Engineering an antibody Fv against a Clostridium single-stranded DNA-binding protein

The target is a single-stranded DNA-binding protein from Clostridium, of a family that protects exposed DNA during replication and repair. Its binding site spans a helix and the neighbouring strands and loops, mixing charged side chains with aromatic and aliphatic ones.

Target sequence: MNRVMLIGRLTKDAELKQIEDRDVSLLRFVIAVNRYYNKENSKTDYIPIVVWGRHAEAIHKYMKKGKLISVVGRIQARNYEDKNGNKKYGIEIVSNEIKFLDPKKIDKVVSN

Starting Fv: VH: EVTLKESGPALVKPTQTLTLTCTFSGFSISTFGFEAGWIRQPPGKALEWLANIYLNDDKYYNPSLKNRLTISKDTSKNQVVLTMTNMDPVDTATYYCARLYSPKNQVWGQGTMVTVSS VL: DIQMTQSPSSLSASVGDRVTITCLASEDIQPFLAWYQQKPGKAPKLLIYAADDLRSGVPSRFSGSGSGTDYTLTISSLQPEDFATYYCQQDLLRKETFGGGTKVEIK

Co-folded model of the target and the binder:
Amino acid sequence: MNRVMLIGRLTKDAELKQIEDRDVSLLRFVIAVNRYYNKENSKTDYIPIVVWGRHAEAIHKYMKKGKLISVVGRIQARNYEDKNGNKKYGIEIVSNEIKFLDPKKIDKVVSN
Amino acid sequence: EVTLKESGPALVKPTQTLTLTCTFSGFSISTFGFEAGWIRQPPGKALEWLANIYLNDDKYYNPSLKNRLTISKDTSKNQVVLTMTNMDPVDTATYYCARLYSPKNQVWGQGTMVTVSS
Amino acid sequence: DIQMTQSPSSLSASVGDRVTITCLASEDIQPFLAWYQQKPGKAPKLLIYAADDLRSGVPSRFSGSGSGTDYTLTISSLQPEDFATYYCQQDLLRKETFGGGTKVEIK
């Protein structure tokens, strides 16, 4: 079983990439996810996310720095060598569900 | 060129199980990013989504029909299969399969008419 | 379940008219809204995805707009080949709902 659910904010604008030969689109981006150990202390996790296909094509123009999103997906290991031949061990979240959580407008009615 | 062809019975009796097969030509359903689904349309009525399936075997179903639907794929035959149990005359419709993984590459089958009657 | 309310259910218009079709979602689906065209006896064709992105090969007289729950398809100058039924469709969270359709008849 491999399932991840996160809520976080984009750290920068995401850009759509087209995968050659397959006409399939890819979005890679990072979200900031806050953790709290107590009310006065928090830490931020920076979680790399990947979205493929038609949902990547649908969302990319809205994927601006600071957008609050929910992400559902799975963890995938990402092992590679960098330009200097160093082995890198990483993870990314391959997401199949993205929802924008920022409110469009806020109307408050104050009853007195 | 990519084509999809729906196949299955044209007539089904009430309470029977319908099995429809979507055969892909010119495209492997093992391709990275693969996504396909089934949509039906009763005569003269609106489109109704039934189910989607992904390469990784994730499946999503219309909530109002989920207890009656099973979607699967058979990669050896390059096919996507829909099974619908307990058929009723209100399920009479044209059934379409579609490849959905990219707007640029969306392809629909021609549809197959399924009539449910005694 | 997300419900899609499409209006009008039908309309008649002359060649050259500007036609608008509206679609209301029961909750915020942005940007997961598509528009389809279907001619009699044919499978639906995708026109617009992500609310306002025109599929390649679709004439520029078609445009989509809207956000949140409210979406509109516009045909700026209706042509004889635009006689068809139009459907909106949402796919938020990988579960899909079509609107009831709008039949466009040419006078």

Binder residues carry H: for the heavy chain or L: for the light chain, and target residues have no prefix. Numbering is sequential along each chain and follows no antibody scheme. All structures and outcomes here are computed predictions, not measurements.

When alanine is introduced in place of L:Pro31, the predicted complex is about as tight as before. This CDR-L1 proline rests against Ile59, Tyr62 and Phe100, whereas the smaller alanine reaches only Tyr62. The ring's wider contact appears dispensable, although new contacts from CDR-H2 may offset its loss. The starting design is retained.

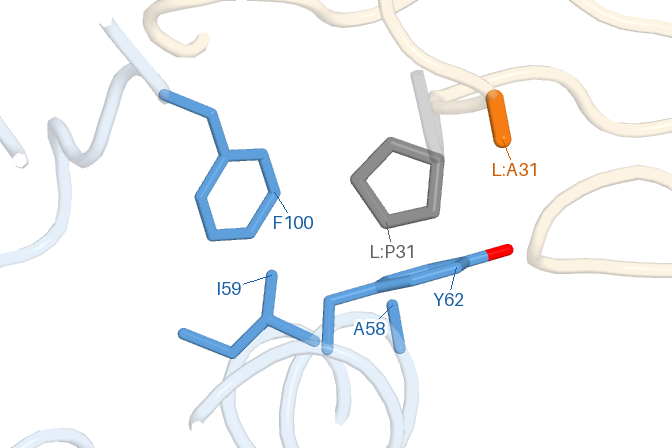
Alanine in place of L:Pro31 near Ile59, Tyr62 and Phe100, with the old side chain gray, the new one orange and target residues blue. The close-ups each come from a single predicted structure, whose polar contacts are dashed; the text counts only contacts that most of the models share.

What threonine in place of H:Phe32 does is boost predicted binding. The CDR-H1 phenylalanine lies against Arg22 and Trp52, and threonine against Val24 and Trp52. In CDR-H3, H:Arg99 gains a salt bridge to Asp23 and H:Tyr101 a hydrogen bond to the Ser25 backbone, suggesting that the smaller side chain lets the adjacent loop settle better. The change is carried forward.

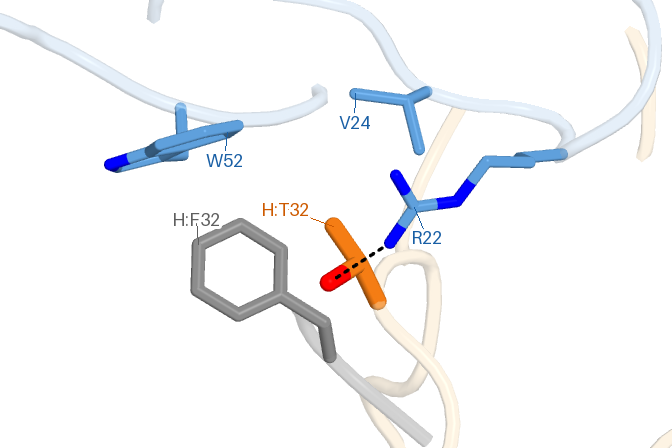
Threonine in place of H:Phe32, with Arg22, Val24 and Trp52.

If tryptophan is put in place of H:Tyr60, the binder is expected to bind worse than the best design so far. The CDR-H2 tyrosine hydrogen-bonds to Asn96. Tryptophan, bulkier and lacking the hydroxyl, leans on Glu97 instead, which seems a poor trade on this polar strand. Tyrosine stays.

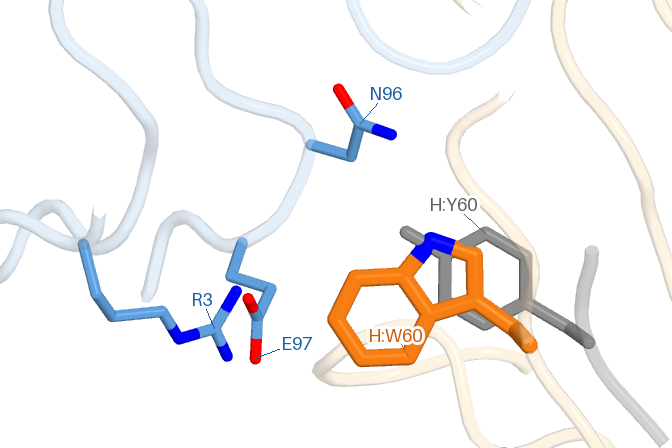
Tryptophan in place of H:Tyr60, with Arg3, Asn96 and Glu97.

For lysine in place of H:Arg99 together with methionine in place of L:Pro31, the prediction is greatly weakened binding. The arginine pairs with Asp23 and the proline meets Ile59, Tyr62 and Phe100, but the mutant cannot be placed reliably on the target. Lysine may pair less well, or the long methionine may fit poorly. The effects cannot be separated, and both changes are dropped.

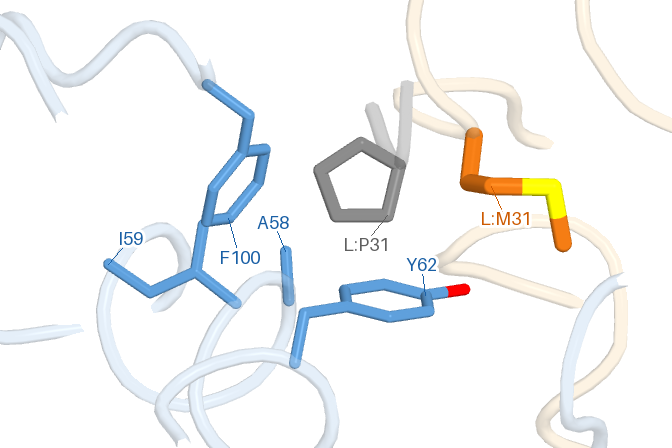
Methionine in place of L:Pro31, with Ala58, Ile59, Tyr62 and Phe100.

Checked computationally, leucine in place of L:Arg94 with aspartate in place of L:Glu96 looks like a severe downgrade. In CDR-L3, the arginine lies along His55 and Asn96 and hydrogen-bonds to the Asn96 backbone, while the glutamate forms a salt bridge with Arg54. No dependable complex emerges for the mutant. A leucine side chain cannot donate a hydrogen bond and aspartate has less reach, so both may contribute. Neither is kept.

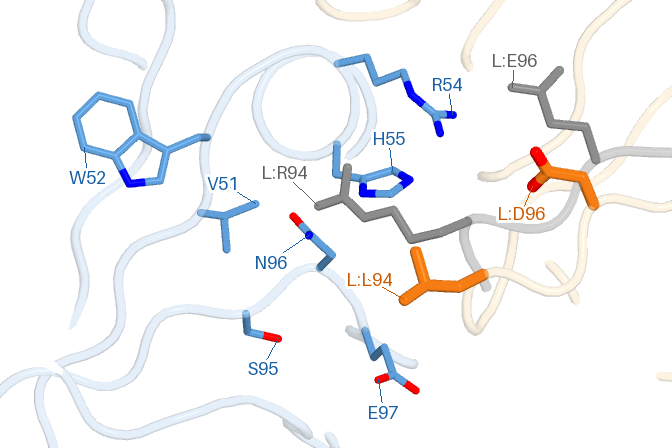
Leucine in place of L:Arg94 and aspartate in place of L:Glu96, with Arg54, His55, Asn96 and their neighbours.

The binder bearing glutamine in place of L:Asp53 and tyrosine in place of L:Leu92 is predicted to engage the target about as tightly as the best design so far. In CDR-L2, glutamine gives up the aspartate's salt bridge and only grazes Lys61. In CDR-L3, tyrosine makes scant contact with Lys99, where leucine rests. The lost bridge may matter little because L:Asp52 also pairs with Lys61. The changes are not adopted.

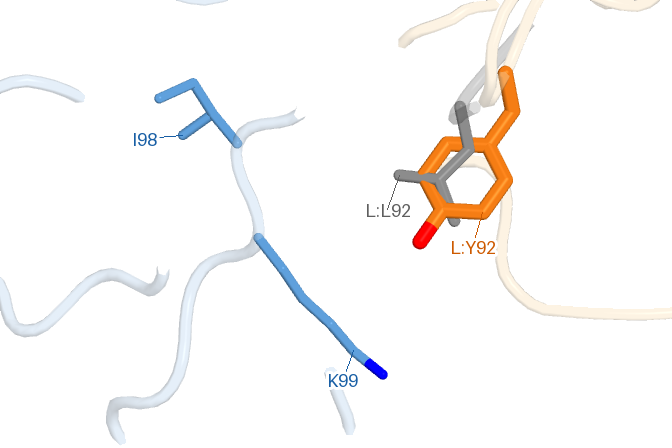
Tyrosine in place of L:Leu92, with Ile98 and Lys99.

When aspartate alone is introduced in place of L:Glu96, the modelled complex is weaker. Either acid forms a salt bridge with Arg54, so the contacts do not explain the decline. One possibility is that aspartate, a methylene shorter, reaches the arginine with poorer geometry. Glutamate is retained.

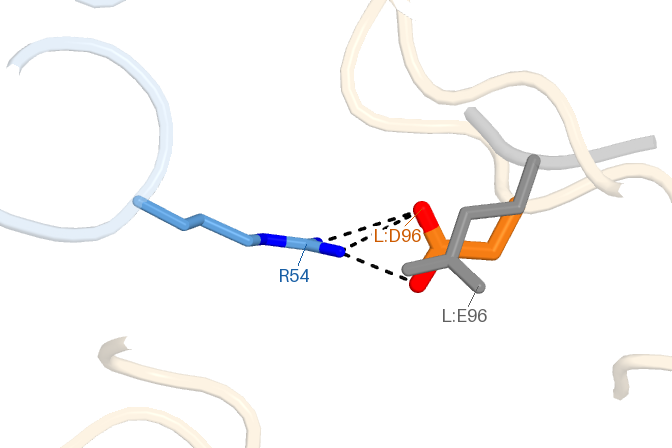
Aspartate in place of L:Glu96, with Arg54.

What tryptophan in place of L:Glu96 does is reduce predicted binding sharply. The mutant has no trustworthy bound arrangement, and a large neutral ring cannot reproduce the glutamate's salt bridge to Arg54. Together with the aspartate result, this suggests that both charge and length matter here. The change is discarded.

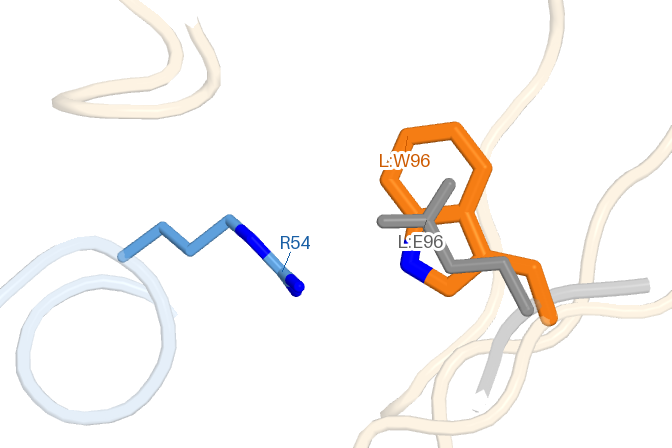
Tryptophan in place of L:Glu96, with Arg54.

If valine is put in place of L:Pro31 and phenylalanine in place of L:Leu92, the binder is expected to bind better. Of the proline's partners, valine keeps only Tyr62, while phenylalanine, like leucine, lies against Lys99. Elsewhere, H:Asp58 gains a salt bridge to Arg74 and a hydrogen bond to Asn96. A flat ring may suit the lysine's hydrocarbon stem, or the whole Fv may sit more favorably, but neither change can be credited alone. Both are carried forward.

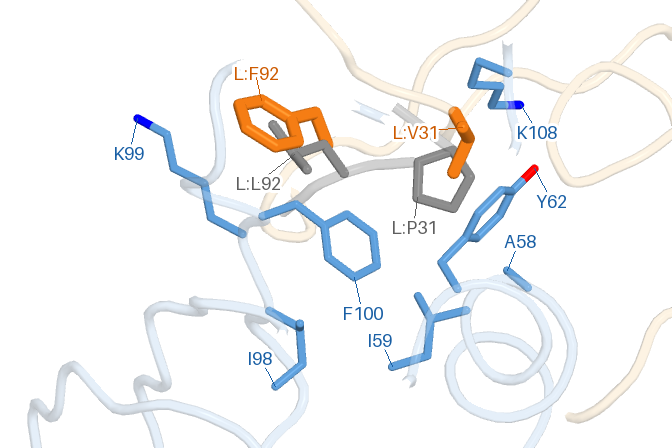
Valine in place of L:Pro31 and phenylalanine in place of L:Leu92, with Ile59, Tyr62, Lys99, Phe100 and their neighbours.

For isoleucine in place of L:Gln30, the prediction is far weaker binding than that of the best design so far. This CDR-L1 glutamine touches Phe100 and hydrogen-bonds to its backbone. The mutant's position on the target is uncertain, but a hydrocarbon side chain cannot make that bond and might leave the backbone without a partner. Glutamine stays.

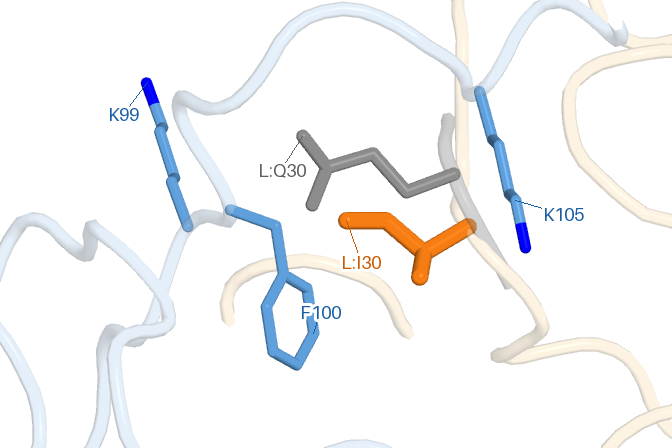
Isoleucine in place of L:Gln30, with Lys99, Phe100 and Lys105.

Checked by computation, glutamate in place of H:Asp58 with methionine in place of L:Leu93 looks like a downgrade. The CDR-H2 aspartate bonds to Arg74 and Asn96, whereas the longer glutamate merely brushes Asn96, and the nearby H:Tyr54 and H:Tyr60 lose packing too. Methionine preserves the leucine's contact with Glu97. This points toward the heavy-chain change without isolating it, and both are set aside.

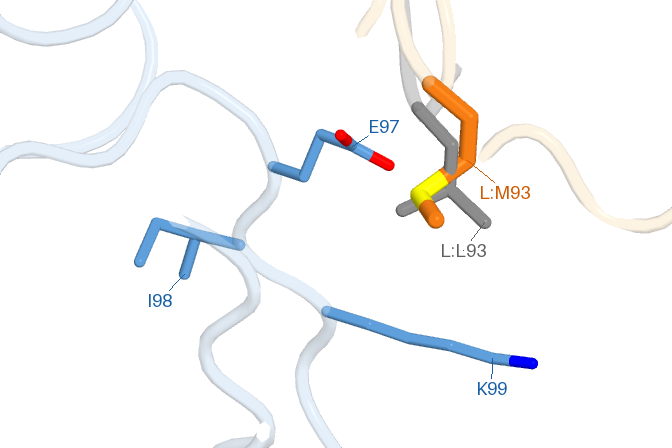
Methionine in place of L:Leu93, with Glu97, Ile98 and Lys99.

The binder bearing glutamate in place of L:Gln30 is predicted to engage the target far less tightly than the best design so far. Its contacts cannot be assigned with confidence. Glutamate has nearly the shape of glutamine but is charged and lacks the amide's hydrogen-bond donor. Since isoleucine also lacks a donor, loss of the bond to the Phe100 backbone could explain both results. Glutamine is again retained.

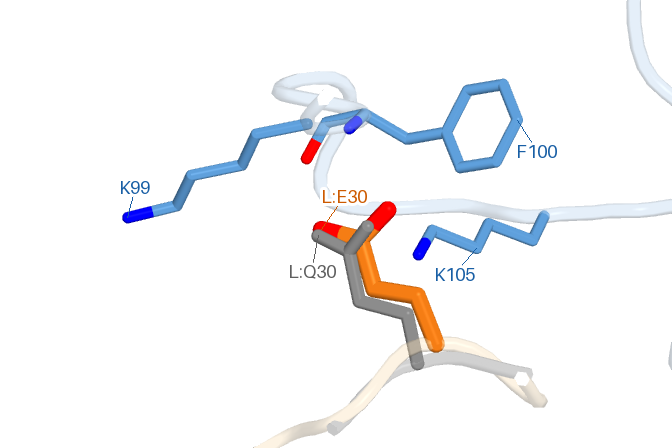
Glutamate in place of L:Gln30, laid onto the earlier design's pose, with Lys99, Phe100 and Lys105.

When leucine is introduced in place of L:Phe32, the computed complex is much weaker. The CDR-L1 phenylalanine spans His55, Ile59 and Phe100, while leucine reaches only His55. Hydrophobicity alone seems insufficient, and the ring's breadth is probably needed to join the helix and strand surfaces. Phenylalanine stays.

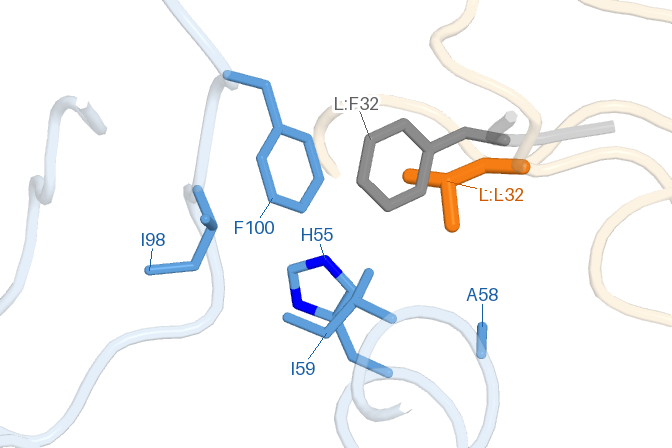
Leucine in place of L:Phe32, with His55, Ala58, Ile59, Ile98 and Phe100.

What glutamine in place of H:Tyr101 does is strengthen predicted binding. The CDR-H3 tyrosine covers Val24, Trp52 and Gly53 and hydrogen-bonds to the backbone of Ser25 and Gly53. Glutamine bonds instead to the backbone of Arg22 and Asp23, keeping the main-chain bond to Arg54. H:Thr31, H:Arg99 and H:Ser102 also gain packing along Arg22 and Asp23, so the slim, flexible amide may draw that segment closer. This mutant becomes the best design so far.

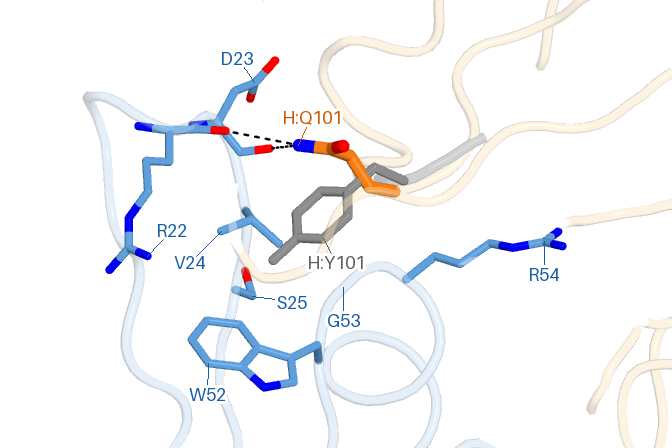
Glutamine in place of H:Tyr101, with Arg22 to Ser25 and Trp52 to Arg54.

If tryptophan is put in place of H:Leu55 and valine in place of H:Pro103, the binder is expected to bind better. The CDR-H2 leucine has no consistent partner, whereas tryptophan reaches the hydrophobic Trp52 and Val94. In CDR-H3, proline sits against Arg54 and Glu57; valine keeps the Glu57 contact and adds a hydrogen bond to it through its own backbone. Extra buried surface and a backbone NH, which proline lacks, are both plausible causes, and their shares are unknown. Both changes are carried forward.

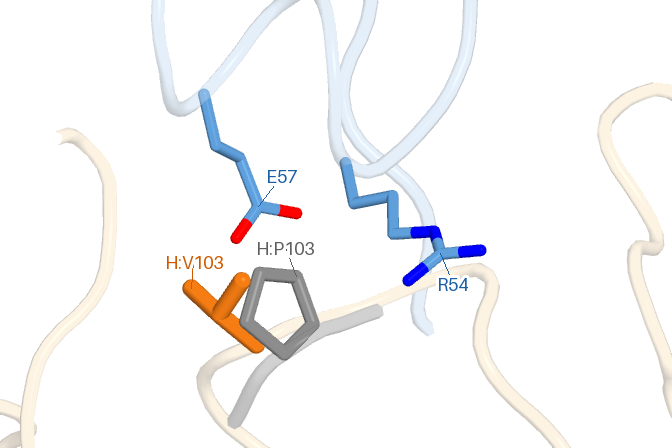
Valine in place of H:Pro103, with Arg54 and Glu57.

For tyrosine in place of L:Phe92, the prediction is essentially unchanged binding. Either ring rests on Lys99, and the added hydroxyl finds no new partner, so it apparently neither helps nor hinders. Phenylalanine is retained.

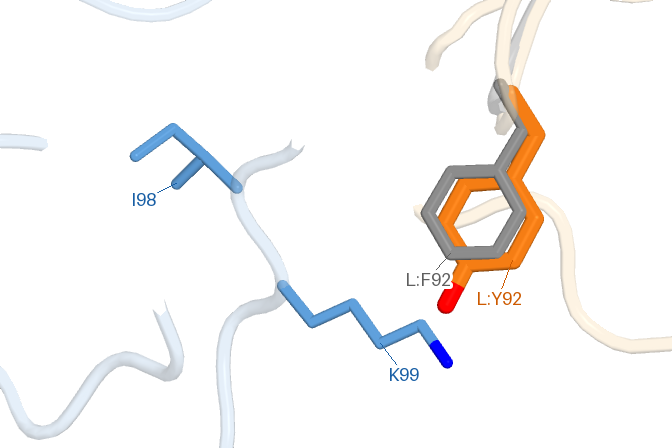
Tyrosine in place of L:Phe92, with Ile98 and Lys99.

Checked computationally, asparagine in place of H:Gln101 with isoleucine in place of L:Val31 looks like an even trade. The shorter amide loses the bond to the Arg22 backbone, keeps those to Asp23 and Arg54, and touches Val24. Isoleucine adds Phe100 to the valine's contact with Tyr62. The changes may each be neutral or may cancel, and neither is adopted.

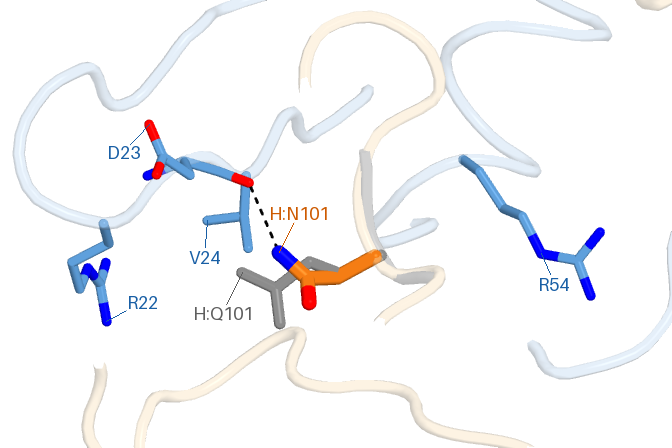
Asparagine in place of H:Gln101, with Arg22, Asp23, Val24 and Arg54.

The best design overall differs from the start at H:Thr32, H:Trp55, H:Gln101, H:Val103, L:Val31 and L:Phe92. It ranks far above the starting design in predicted binding, and its interface is modelled with confidence.

Final Fv: VH: EVTLKESGPALVKPTQTLTLTCTFSGFSISTTGFEAGWIRQPPGKALEWLANIYWNDDKYYNPSLKNRLTISKDTSKNQVVLTMTNMDPVDTATYYCARLQSVKNQVWGQGTMVTVSS VL: DIQMTQSPSSLSASVGDRVTITCLASEDIQVFLAWYQQKPGKAPKLLIYAADDLRSGVPSRFSGSGSGTDYTLTISSLQPEDFATYYCQQDFLRKETFGGGTKVEIK

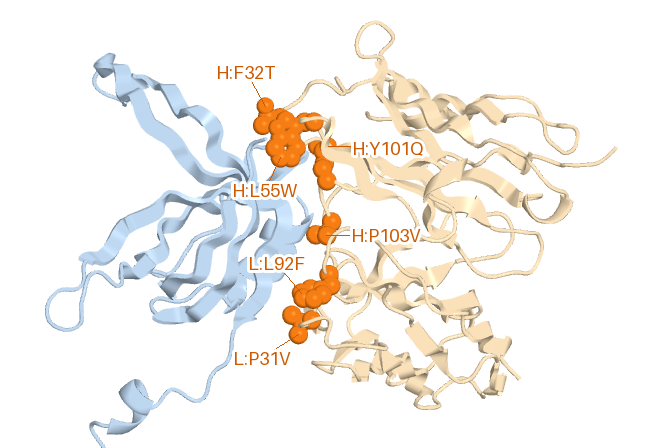
The whole final complex, with the target pale blue, the binder pale orange and the side chains that differ from the start as orange spheres.

The predictions favor a binder that surrounds Arg54 with the acids H:Glu35, L:Asp91 and L:Glu96, the last at full glutamate length. They also favor an amide at L:30 for the Phe100 backbone and a broad aromatic ring at L:32 against His55 and Ile59. Around Arg74 and Asn96, they support keeping the polar contacts of H:Tyr60, H:Asp58 and L:Arg94, although the evidence for the latter two comes from paired changes.

Near Arg22, Asp23 and Trp52, the predictions prefer a small threonine at H:32 and an amide at H:101 to the original aromatic rings. Tryptophan at H:55 with valine at H:103 is favored as a pair, as is valine at L:31 with phenylalanine at L:92, where tyrosine serves about equally well. There appears to be some latitude at L:53 and among compact nonpolar residues at L:31. The changes to avoid, on these predictions, are removing the donor at L:30, replacing the ring at L:32 with leucine, shortening or replacing the acid at L:96, enlarging H:60 to tryptophan, and combining lysine at H:99 with methionine at L:31.